Design review of a minibinder against SecB

The target is the preprotein translocase subunit SecB from Enterobacterales: MNVTIIAKKVTKLEFTELLKGEIEQDSQVNINIGSDIFANSQNKKLFRIKYPVTLTIRDIIRVSIYYEFDFATDEEITPDILDSDLVKIKAPSLAYPYIKLYLENIIAISGYPNVNIPFIDFYDTPLNLKPKK

The starting design is a 94-residue minibinder: NDDEEDLKKLKEAFLEAEEVAEKDAQWFSPASTSKNFKILPDGKIEITDSLTVVVGFSNDDPDADLSELKKEAEKLYEKYKKVFPDYEVKLEVN

In silico complex, binder last:
């Protein structure tokens, strides 16, 4: 199944300075990545994923965004998309470079020290529909 | 097996949401997933996952009247709170 990004936009940006000790976080960096999966009722070769992303850097900042991506495919979307490599691996692999770049740039132009947001390999760590235990 | 049963229920929810969306929504969603990545002081990465069931519908046309669709979405929302008792369930109509 071939997949292309046909549109992308950020629909929410929240940027908050953190004071030392304001949050209790034992990690230097925390990234939460959501994946809200939408199908299109009028074109079964389109899907949309909204990525709610919250980046927290201990004692410095918290940045939350909604980054929304529209994807086109060459095959029809069925209920099987929910547990597919398309949404678990391919889509986030295409979207994450834009998410990483956006967050790093907004931090830098906001006057904070440059950060290198970690690379995430979704082939190693898929966005699974359910937690594995 | 619980994982197969939950997936089956989500796929059925997809089909139900699709049927409801044909009334007035362009976009529909039965699921949202989340993954948290912590970079620990020793450089190790700790990962946790979660699932939220979503009764979600939207229409990019700001003039769309979603009042009838919202009534059907609320029925699905109440149903899915019972079908998925171990998960958070959200309702989003835009």
């Amino acid at each position: 199944m071939n997949v292309t990004i046909i549109a992308k936009k950020v629909t929410k940006l929240e940027f908050t300075e953190l004071l030392k000790g304001e949050i209790e976080q034992d990690s230097q960096v925390n990234i939460n990545i959501g994946s809200d999966i939408f199908a299109n009722s009028q074109n079964k070769k389109l899907f949309r994923i909204k990525y709610p992303v919250t980046l927290t850097i201990r004692d410095i900042i918290r940045v939350s965004i909604y980054y929304e991506f529209d994807f086109a495919t060459d095959e029809e979307i069925t209920p099987d998309i929910l547990d597919s490599d398309l949404v678990k691996i391919k889509a986030p692999s295409l979207a994450y470079p834009y998410i990483k770049l956006y967050l790093e740039n907004i931090i830098a132009i906001s006057g904070y020290p440059n950060v290198n947001i970690p690379f995430i390999d979704f082939y190693d760590t898929p966005l699974n529909l359910k937690p594995k235990k | 097996n619980d994982d197969e049963e939950d997936l089956k229920k989500l796929k059925e929810a997809f089909l139900e949401a699709e049927e409801v969306a044909e009334k007035d929504a362009q976009w529909f969603s039965p699921a949202s997933t989340s993954k948290n990545f912590k970079i620990l002081p020793d450089g190790k990465i700790e990962i946790t996952d979660s699932l939220t069931v979503v009764v979600g519908f939207s229409n990019d046309d700001p003039d769309a009247d979603l009042s009838e669709l919202k009534k059907e979405a609320e029925k699905l929302y109440e149903k899915y709170k019972k079908v998925f008792p171990d998960y958070e369930v959200k309702l989003e109509v835009n």

The site runs along a target strand, roughly Val29 to Ser41, whose backbone pairs with the binder's first two strands. The binder's first helix lies against target Pro79 to Asp83, and the target's tail passes alongside. All structures and outcomes here are computed, and none has been measured experimentally. Each round is compared with the current lead, initially the starting design.

Round 1 makes S58E in the binder's third strand, and predicted binding is about the same. Serine only grazes target Arg48, whereas glutamate rests against Phe38 and forms salt bridges with Arg48 and Lys50. It also approaches target Glu68, and that repulsion may offset the gain. The mutation is not kept.

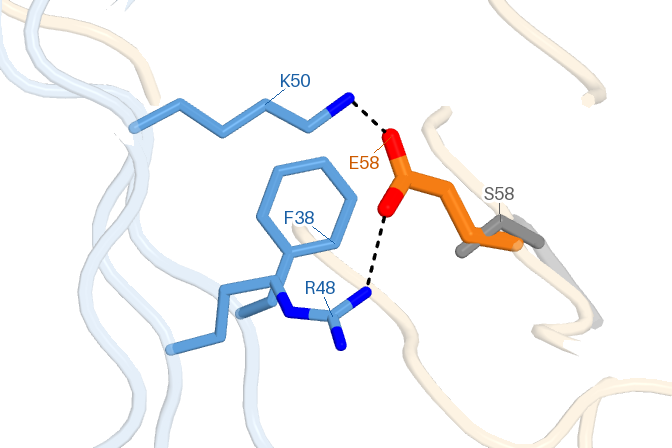
S58E beside target Phe38, Arg48 and Lys50, with the old side chain gray, the new one orange and target residues blue. These views use one predicted model apiece and draw its polar contacts as dashes; the text goes by what most predictions agree on, which may be fewer bonds.

Round 2 tries I39K in the second strand, and in a word the prediction is neutral. Isoleucine lies against target Val29 and Pro118 and pairs with the backbone of Gln28 and Val29. Lysine keeps only the Val29 pairing. New contacts elsewhere with target Lys130 might compensate, and the lead stays as it is.

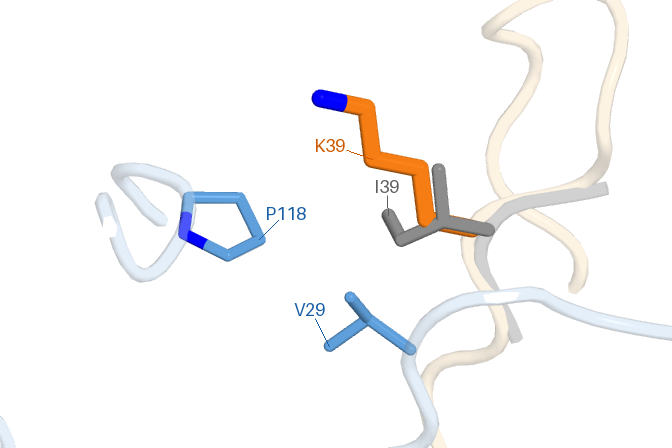
I39K with target Val29 and Pro118.

Round 3 puts F14I in the first helix, and predicted affinity turns out lower. Phenylalanine spans target Ala39, Thr78, Pro79 and Leu82, while isoleucine reaches only Pro79. The shorter, branched side chain probably leaves this largely nonpolar patch underfilled, and it is dropped.

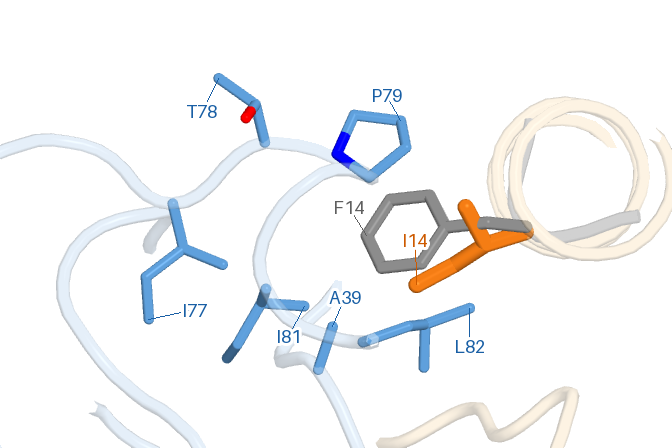
F14I among target Ala39, Thr78, Pro79 and Leu82.

Round 4 makes W27T in the first strand, a variant predicted to bind worse. Tryptophan covers target Phe38, Ala39, Asn40, Leu46, Phe47, Arg48 and Asp70, of which threonine retains just Phe38. Losing so much buried surface is the likely cost, so Trp27 stays.

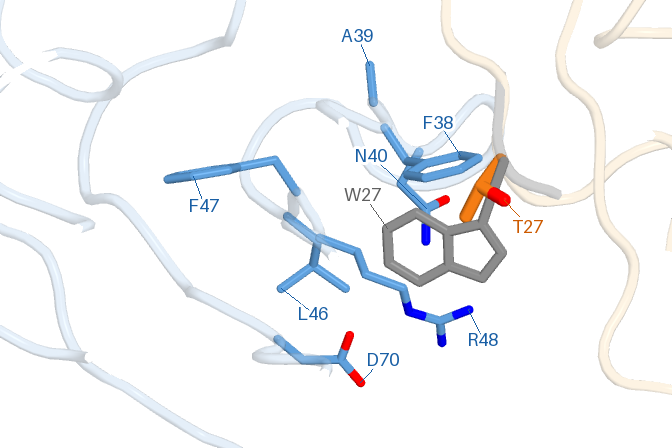
W27T with target Phe38, Asn40, Leu46 and Arg48.

Round 5 tests S58Y, and the computed verdict is neutral. Tyrosine trades serine's glancing contact with target Arg48 for contact with Phe38. An added ring here apparently offers little, and it is not adopted.

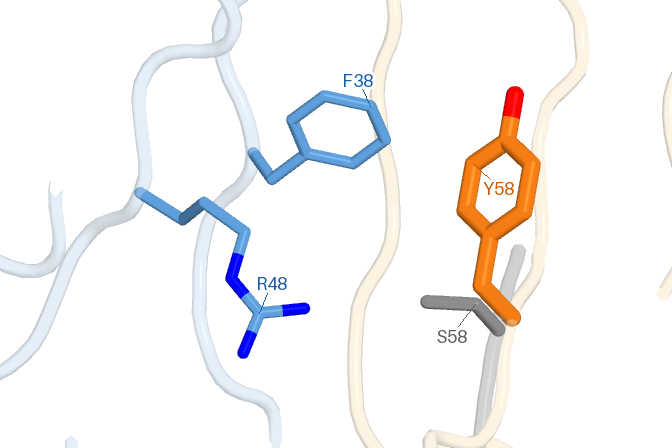
S58Y with target Phe38 and Arg48.

Round 6 makes F28L in the first strand, and predicted affinity is essentially unchanged. Like phenylalanine, leucine pairs with the backbone of target Ala39 and touches Ala39 and Ser41. The ring therefore seems dispensable, although the lead keeps it.

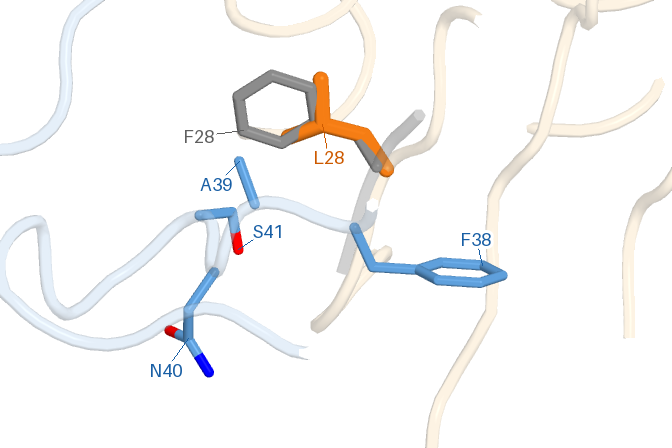
F28L alongside target Ala39 and Ser41.

Round 7 combines D6R, F14W, F28I and K38T, and the variant is predicted to bind worse. Binder position 6, previously without a lasting contact, now reaches target Leu129 and Lys130. Trp14 gains target Ile37 and Ile81 but loses Thr78. Ile28 keeps its backbone pairing but loses side-chain contact with Ala39, and Thr38 exchanges contact with target Ser27 for a hydrogen bond to Asn30. The contacts single out no culprit, and all four are discarded.

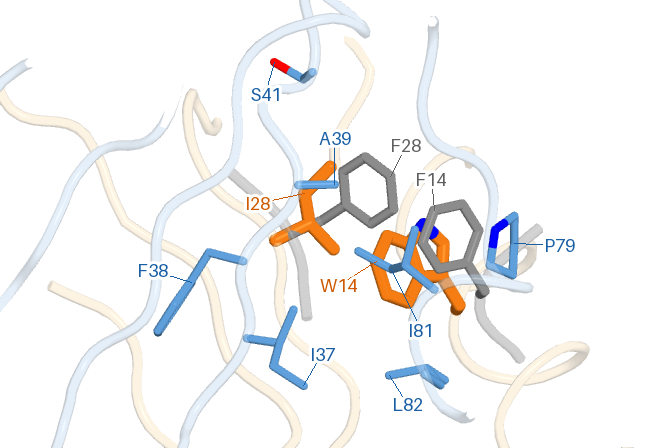
F14W and F28I with target Ile37, Ala39, Ser41, Pro79 and Leu82.

Round 8 makes L40Y at the end of the second strand, and the prediction is better binding. Leucine hardly reaches target Asp26 and Ser27. Tyrosine lies against both and hydrogen-bonds to Asp26, while binder Pro41 gains contact with target Gln28. A long ring with a polar tip plausibly suits this polar loop. This variant becomes the current lead.

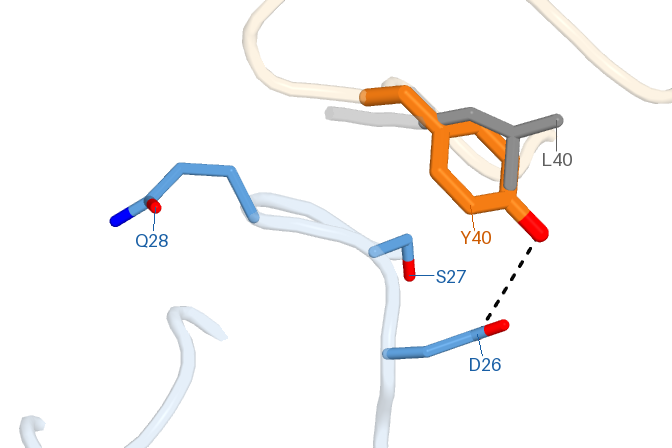
L40Y with target Asp26, Ser27 and Gln28.

Round 9 applies S58E to the new lead, and predicted affinity stays about level. Glutamate again replaces a marginal serine contact, meeting target Phe38 and bridging to Arg48 and Lys50 with Glu68 close by. Salt bridges near the surface must compete with water, which may also limit their value. The lead is unchanged.

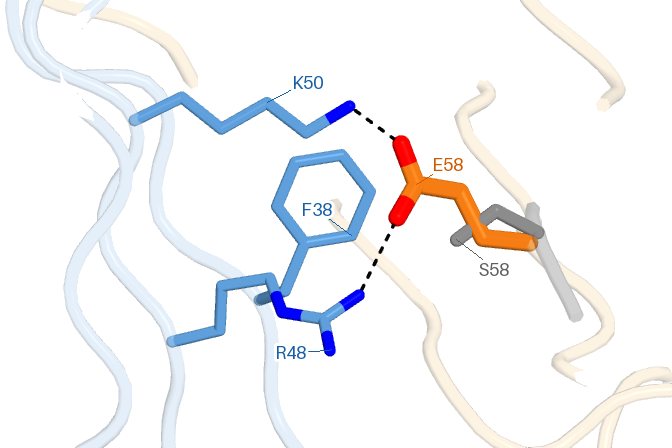
S58E with target Phe38, Arg48 and Lys50.

Round 10 brings together D2N, E12K, Q26E and S58E, and this variant is predicted to bind better. Binder positions 2 and 12 have no persistent target contact before or after. Glu26 keeps glutamine's backbone hydrogen bonds to target Ser41, and Glu58 repeats its earlier contacts. Because S58E alone is neutral, the gain presumably involves the other mutations or the combination, but the contacts do not show how. All four enter the current lead.

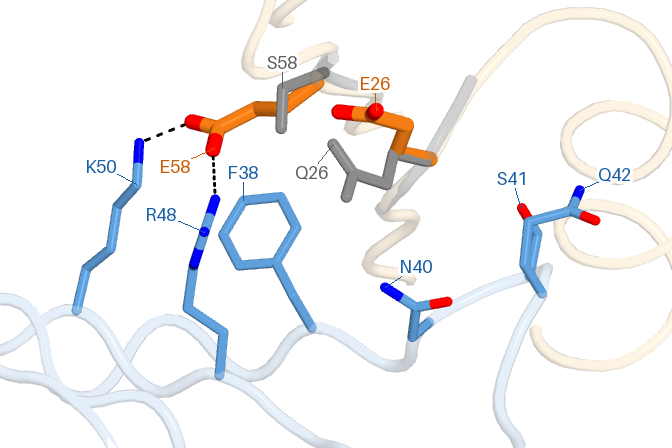
Q26E and S58E with target Phe38, Ser41, Arg48 and Lys50.

Round 11 makes E22T, T33I, F37V and F57D, and the computed result is worse. In the second strand, Ile33 adds target Ile37 and Leu127 to threonine's Leu129 contact, while Val37 keeps its backbone pairing but loses phenylalanine's contact with target Ile120. Binder position 22 remains marginal, and position 57 stays off the interface, where replacing a ring with a charge could unsettle the fold. The causes cannot be separated, and the set is dropped.

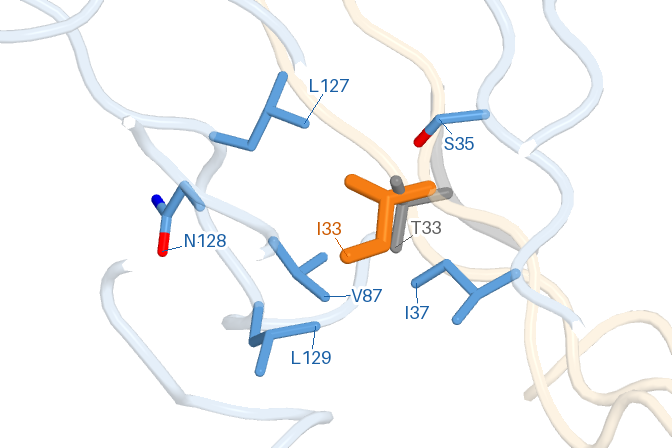
T33I with target Ser35, Ile37, Leu127 and Leu129.

Round 12 tries Y40Q, and predicted affinity comes out lower. Tyrosine lies against target Asp26 and Ser27, whereas glutamine only brushes Ser27, and binder Lys38 and Pro41 lose their contacts nearby. With both leucine and glutamine faring worse than tyrosine, the ring's reach and breadth seem to matter more than polarity alone. Tyr40 stays.

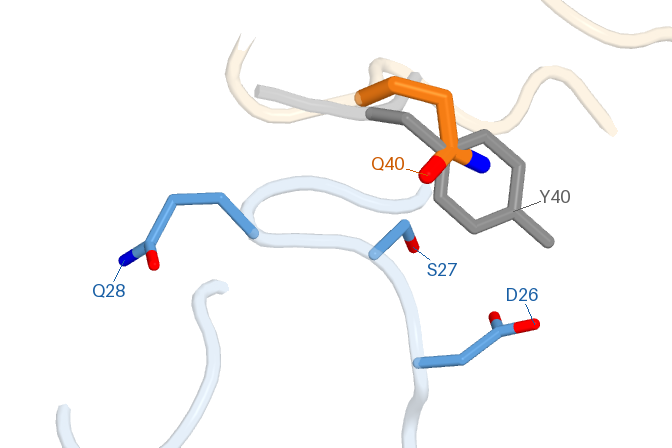
Y40Q with target Asp26, Ser27 and Gln28.

Round 13 combines S29W, A31G, K35W and D49L, and the variant is predicted to bind far worse. Trp29 touches more of the target strand but gives up serine's hydrogen bond to the Ile37 backbone, and Gly31 loses alanine's pairing with that same residue. Trp35 gains target Phe122 but loses lysine's hydrogen bond to the Pro126 backbone. Binder position 49 remains peripheral. A weakened strand pairing is a plausible cause, since glycine is a poor strand former, but no mutation is isolated and none is kept.

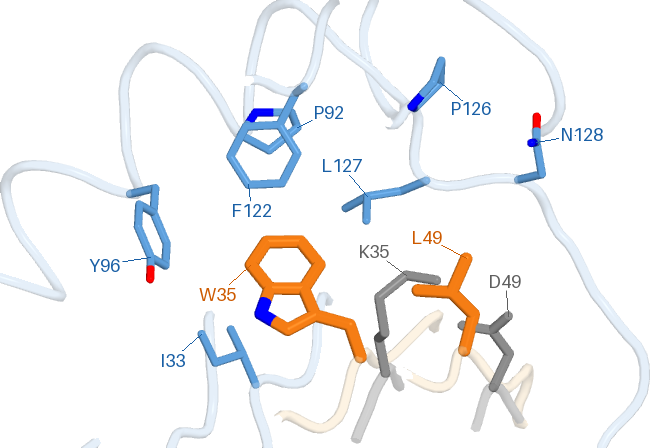
K35W and D49L with target Ile33, Phe122, Pro126, Leu127 and Asn128.

Round 14 makes A17L in the first helix, and the predicted outcome is better. Neither side chain holds a contact with the target. Elsewhere, binder Ala21 gains a backbone hydrogen bond to target Ser41, and binder Phe37 meets target Ile33. Leucine may improve the binder's internal packing and so its seating, though the contacts cannot establish this. It joins the current lead.

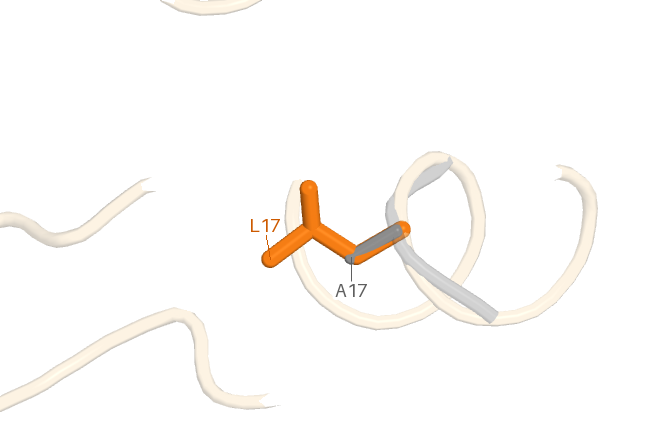
A17L, with no target residue near enough to be drawn.

Round 15 tests K11Q, E18D, W27F and E58K, and predicted affinity is roughly unchanged. Gln11 replaces salt bridges to target Asp80 and Asp83 with a hydrogen bond to Asp80, and Asp18 preserves the bridge to target Lys44. Phe27 loses target Ala39 and Phe47 but still covers Phe38, Asn40, Leu46 and Arg48. Lys58 gives up glutamate's bridges and places a positive charge near Arg48. This suggests that a smaller ring can serve at 27 and that the lost bridges are dispensable, although opposing effects could be cancelling. The lead stands.

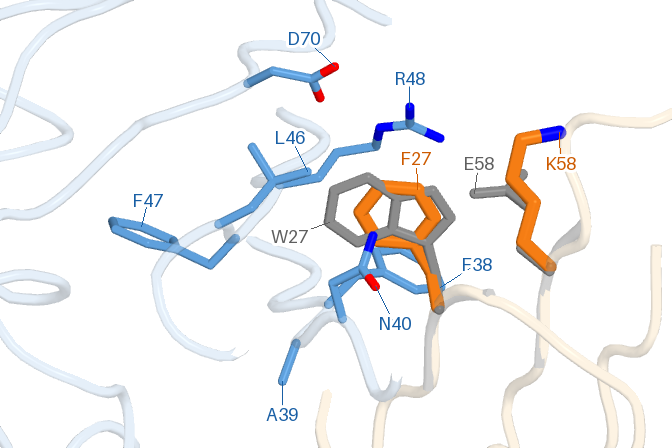
W27F and E58K with target Phe38, Asn40, Leu46 and Arg48.

Round 16 makes D3N, E4L, L10N and E18R along the first helix, and the variant is predicted to bind worse. Binder positions 3 and 4 lose touch with target Lys130, and Asn10 loses leucine's hydrophobic contacts with target Leu82 and Leu129. Arg18 hydrogen-bonds to the backbone of target Ile77, but turns the Lys44 salt bridge into a meeting of like charges. Binder Lys11 also loses its bridges. Any of these could contribute, and the set is discarded.

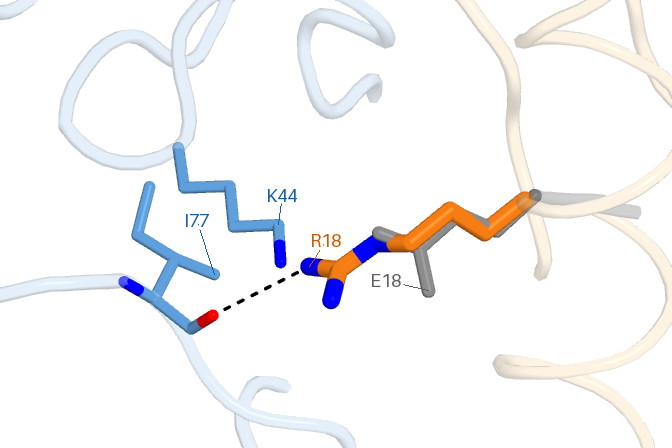
E18R with target Lys44 and Ile77.

Round 17 makes N36G in the second strand, and the prediction is weaker binding. Asparagine hydrogen-bonds to target Asn30 and Asn32, while glycine only skims Ile31 and Asn32. Its binder neighbors Phe37 and Lys38 also lose contacts, suggesting a looser strand as well as missing hydrogen bonds. Asn36 stays.

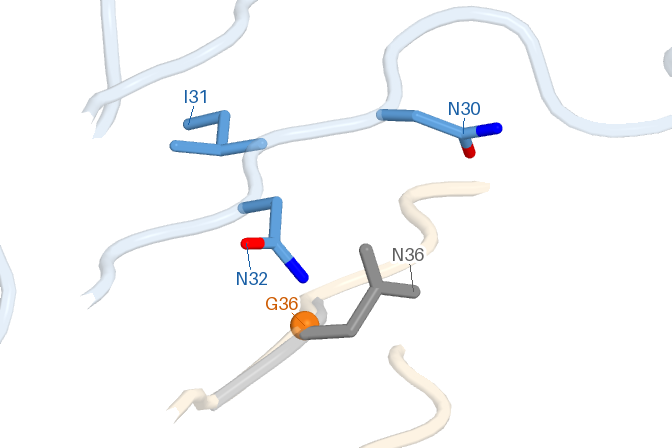
N36G with target Asn30, Ile31 and Asn32.

The best design overall is the lead from round 14, carrying D2N, E12K, A17L, Q26E, L40Y and S58E. It is predicted to bind far better than the start, and its interface is modelled with confidence.

Its sequence is: NNDEEDLKKLKKAFLELEEVAEKDAEWFSPASTSKNFKIYPDGKIEITDSLTVVVGFENDDPDADLSELKKEAEKLYEKYKKVFPDYEVKLEVN

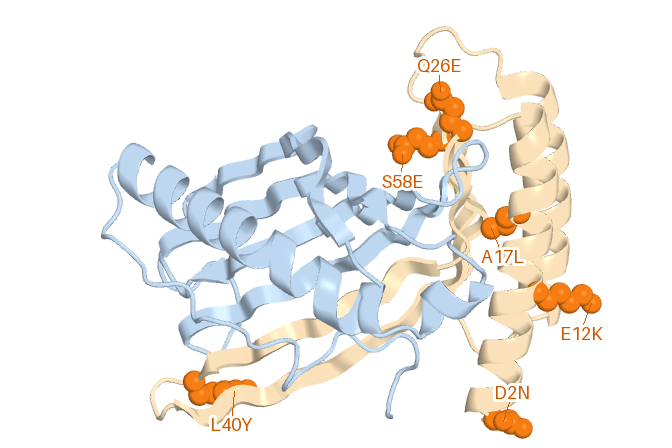
The whole final complex, with the target pale blue, the binder pale orange and side chains that differ from the start shown as orange spheres.

The predictions favor a binder that pairs along the target strand and anchors itself with aromatic side chains: phenylalanine at binder position 14 against target Ala39, Pro79 and Leu82, a broad ring at 27 over Phe38, Leu46 and Arg48, and tyrosine at 40 against Asp26 and Ser27. They also favor asparagine at 36 facing target Asn30 and Asn32, and leucine at 17, just off the interface. Binder position 58 is permissive, 28 accepts leucine and 39 accepts lysine, so contacts gained or lost there count for little in the single mutations tried.

The predictions argue against shrinking the anchors at 14, 27 and 40 to nonaromatic side chains, and against glycine in the paired strand. On weaker evidence from combined mutations, they favor keeping hydrophobic residues at binder positions 10 and 37, an acid at 18 opposite target Lys44, and the hydrogen bonds that Ser29, Ala31 and Lys35 make to the target backbone.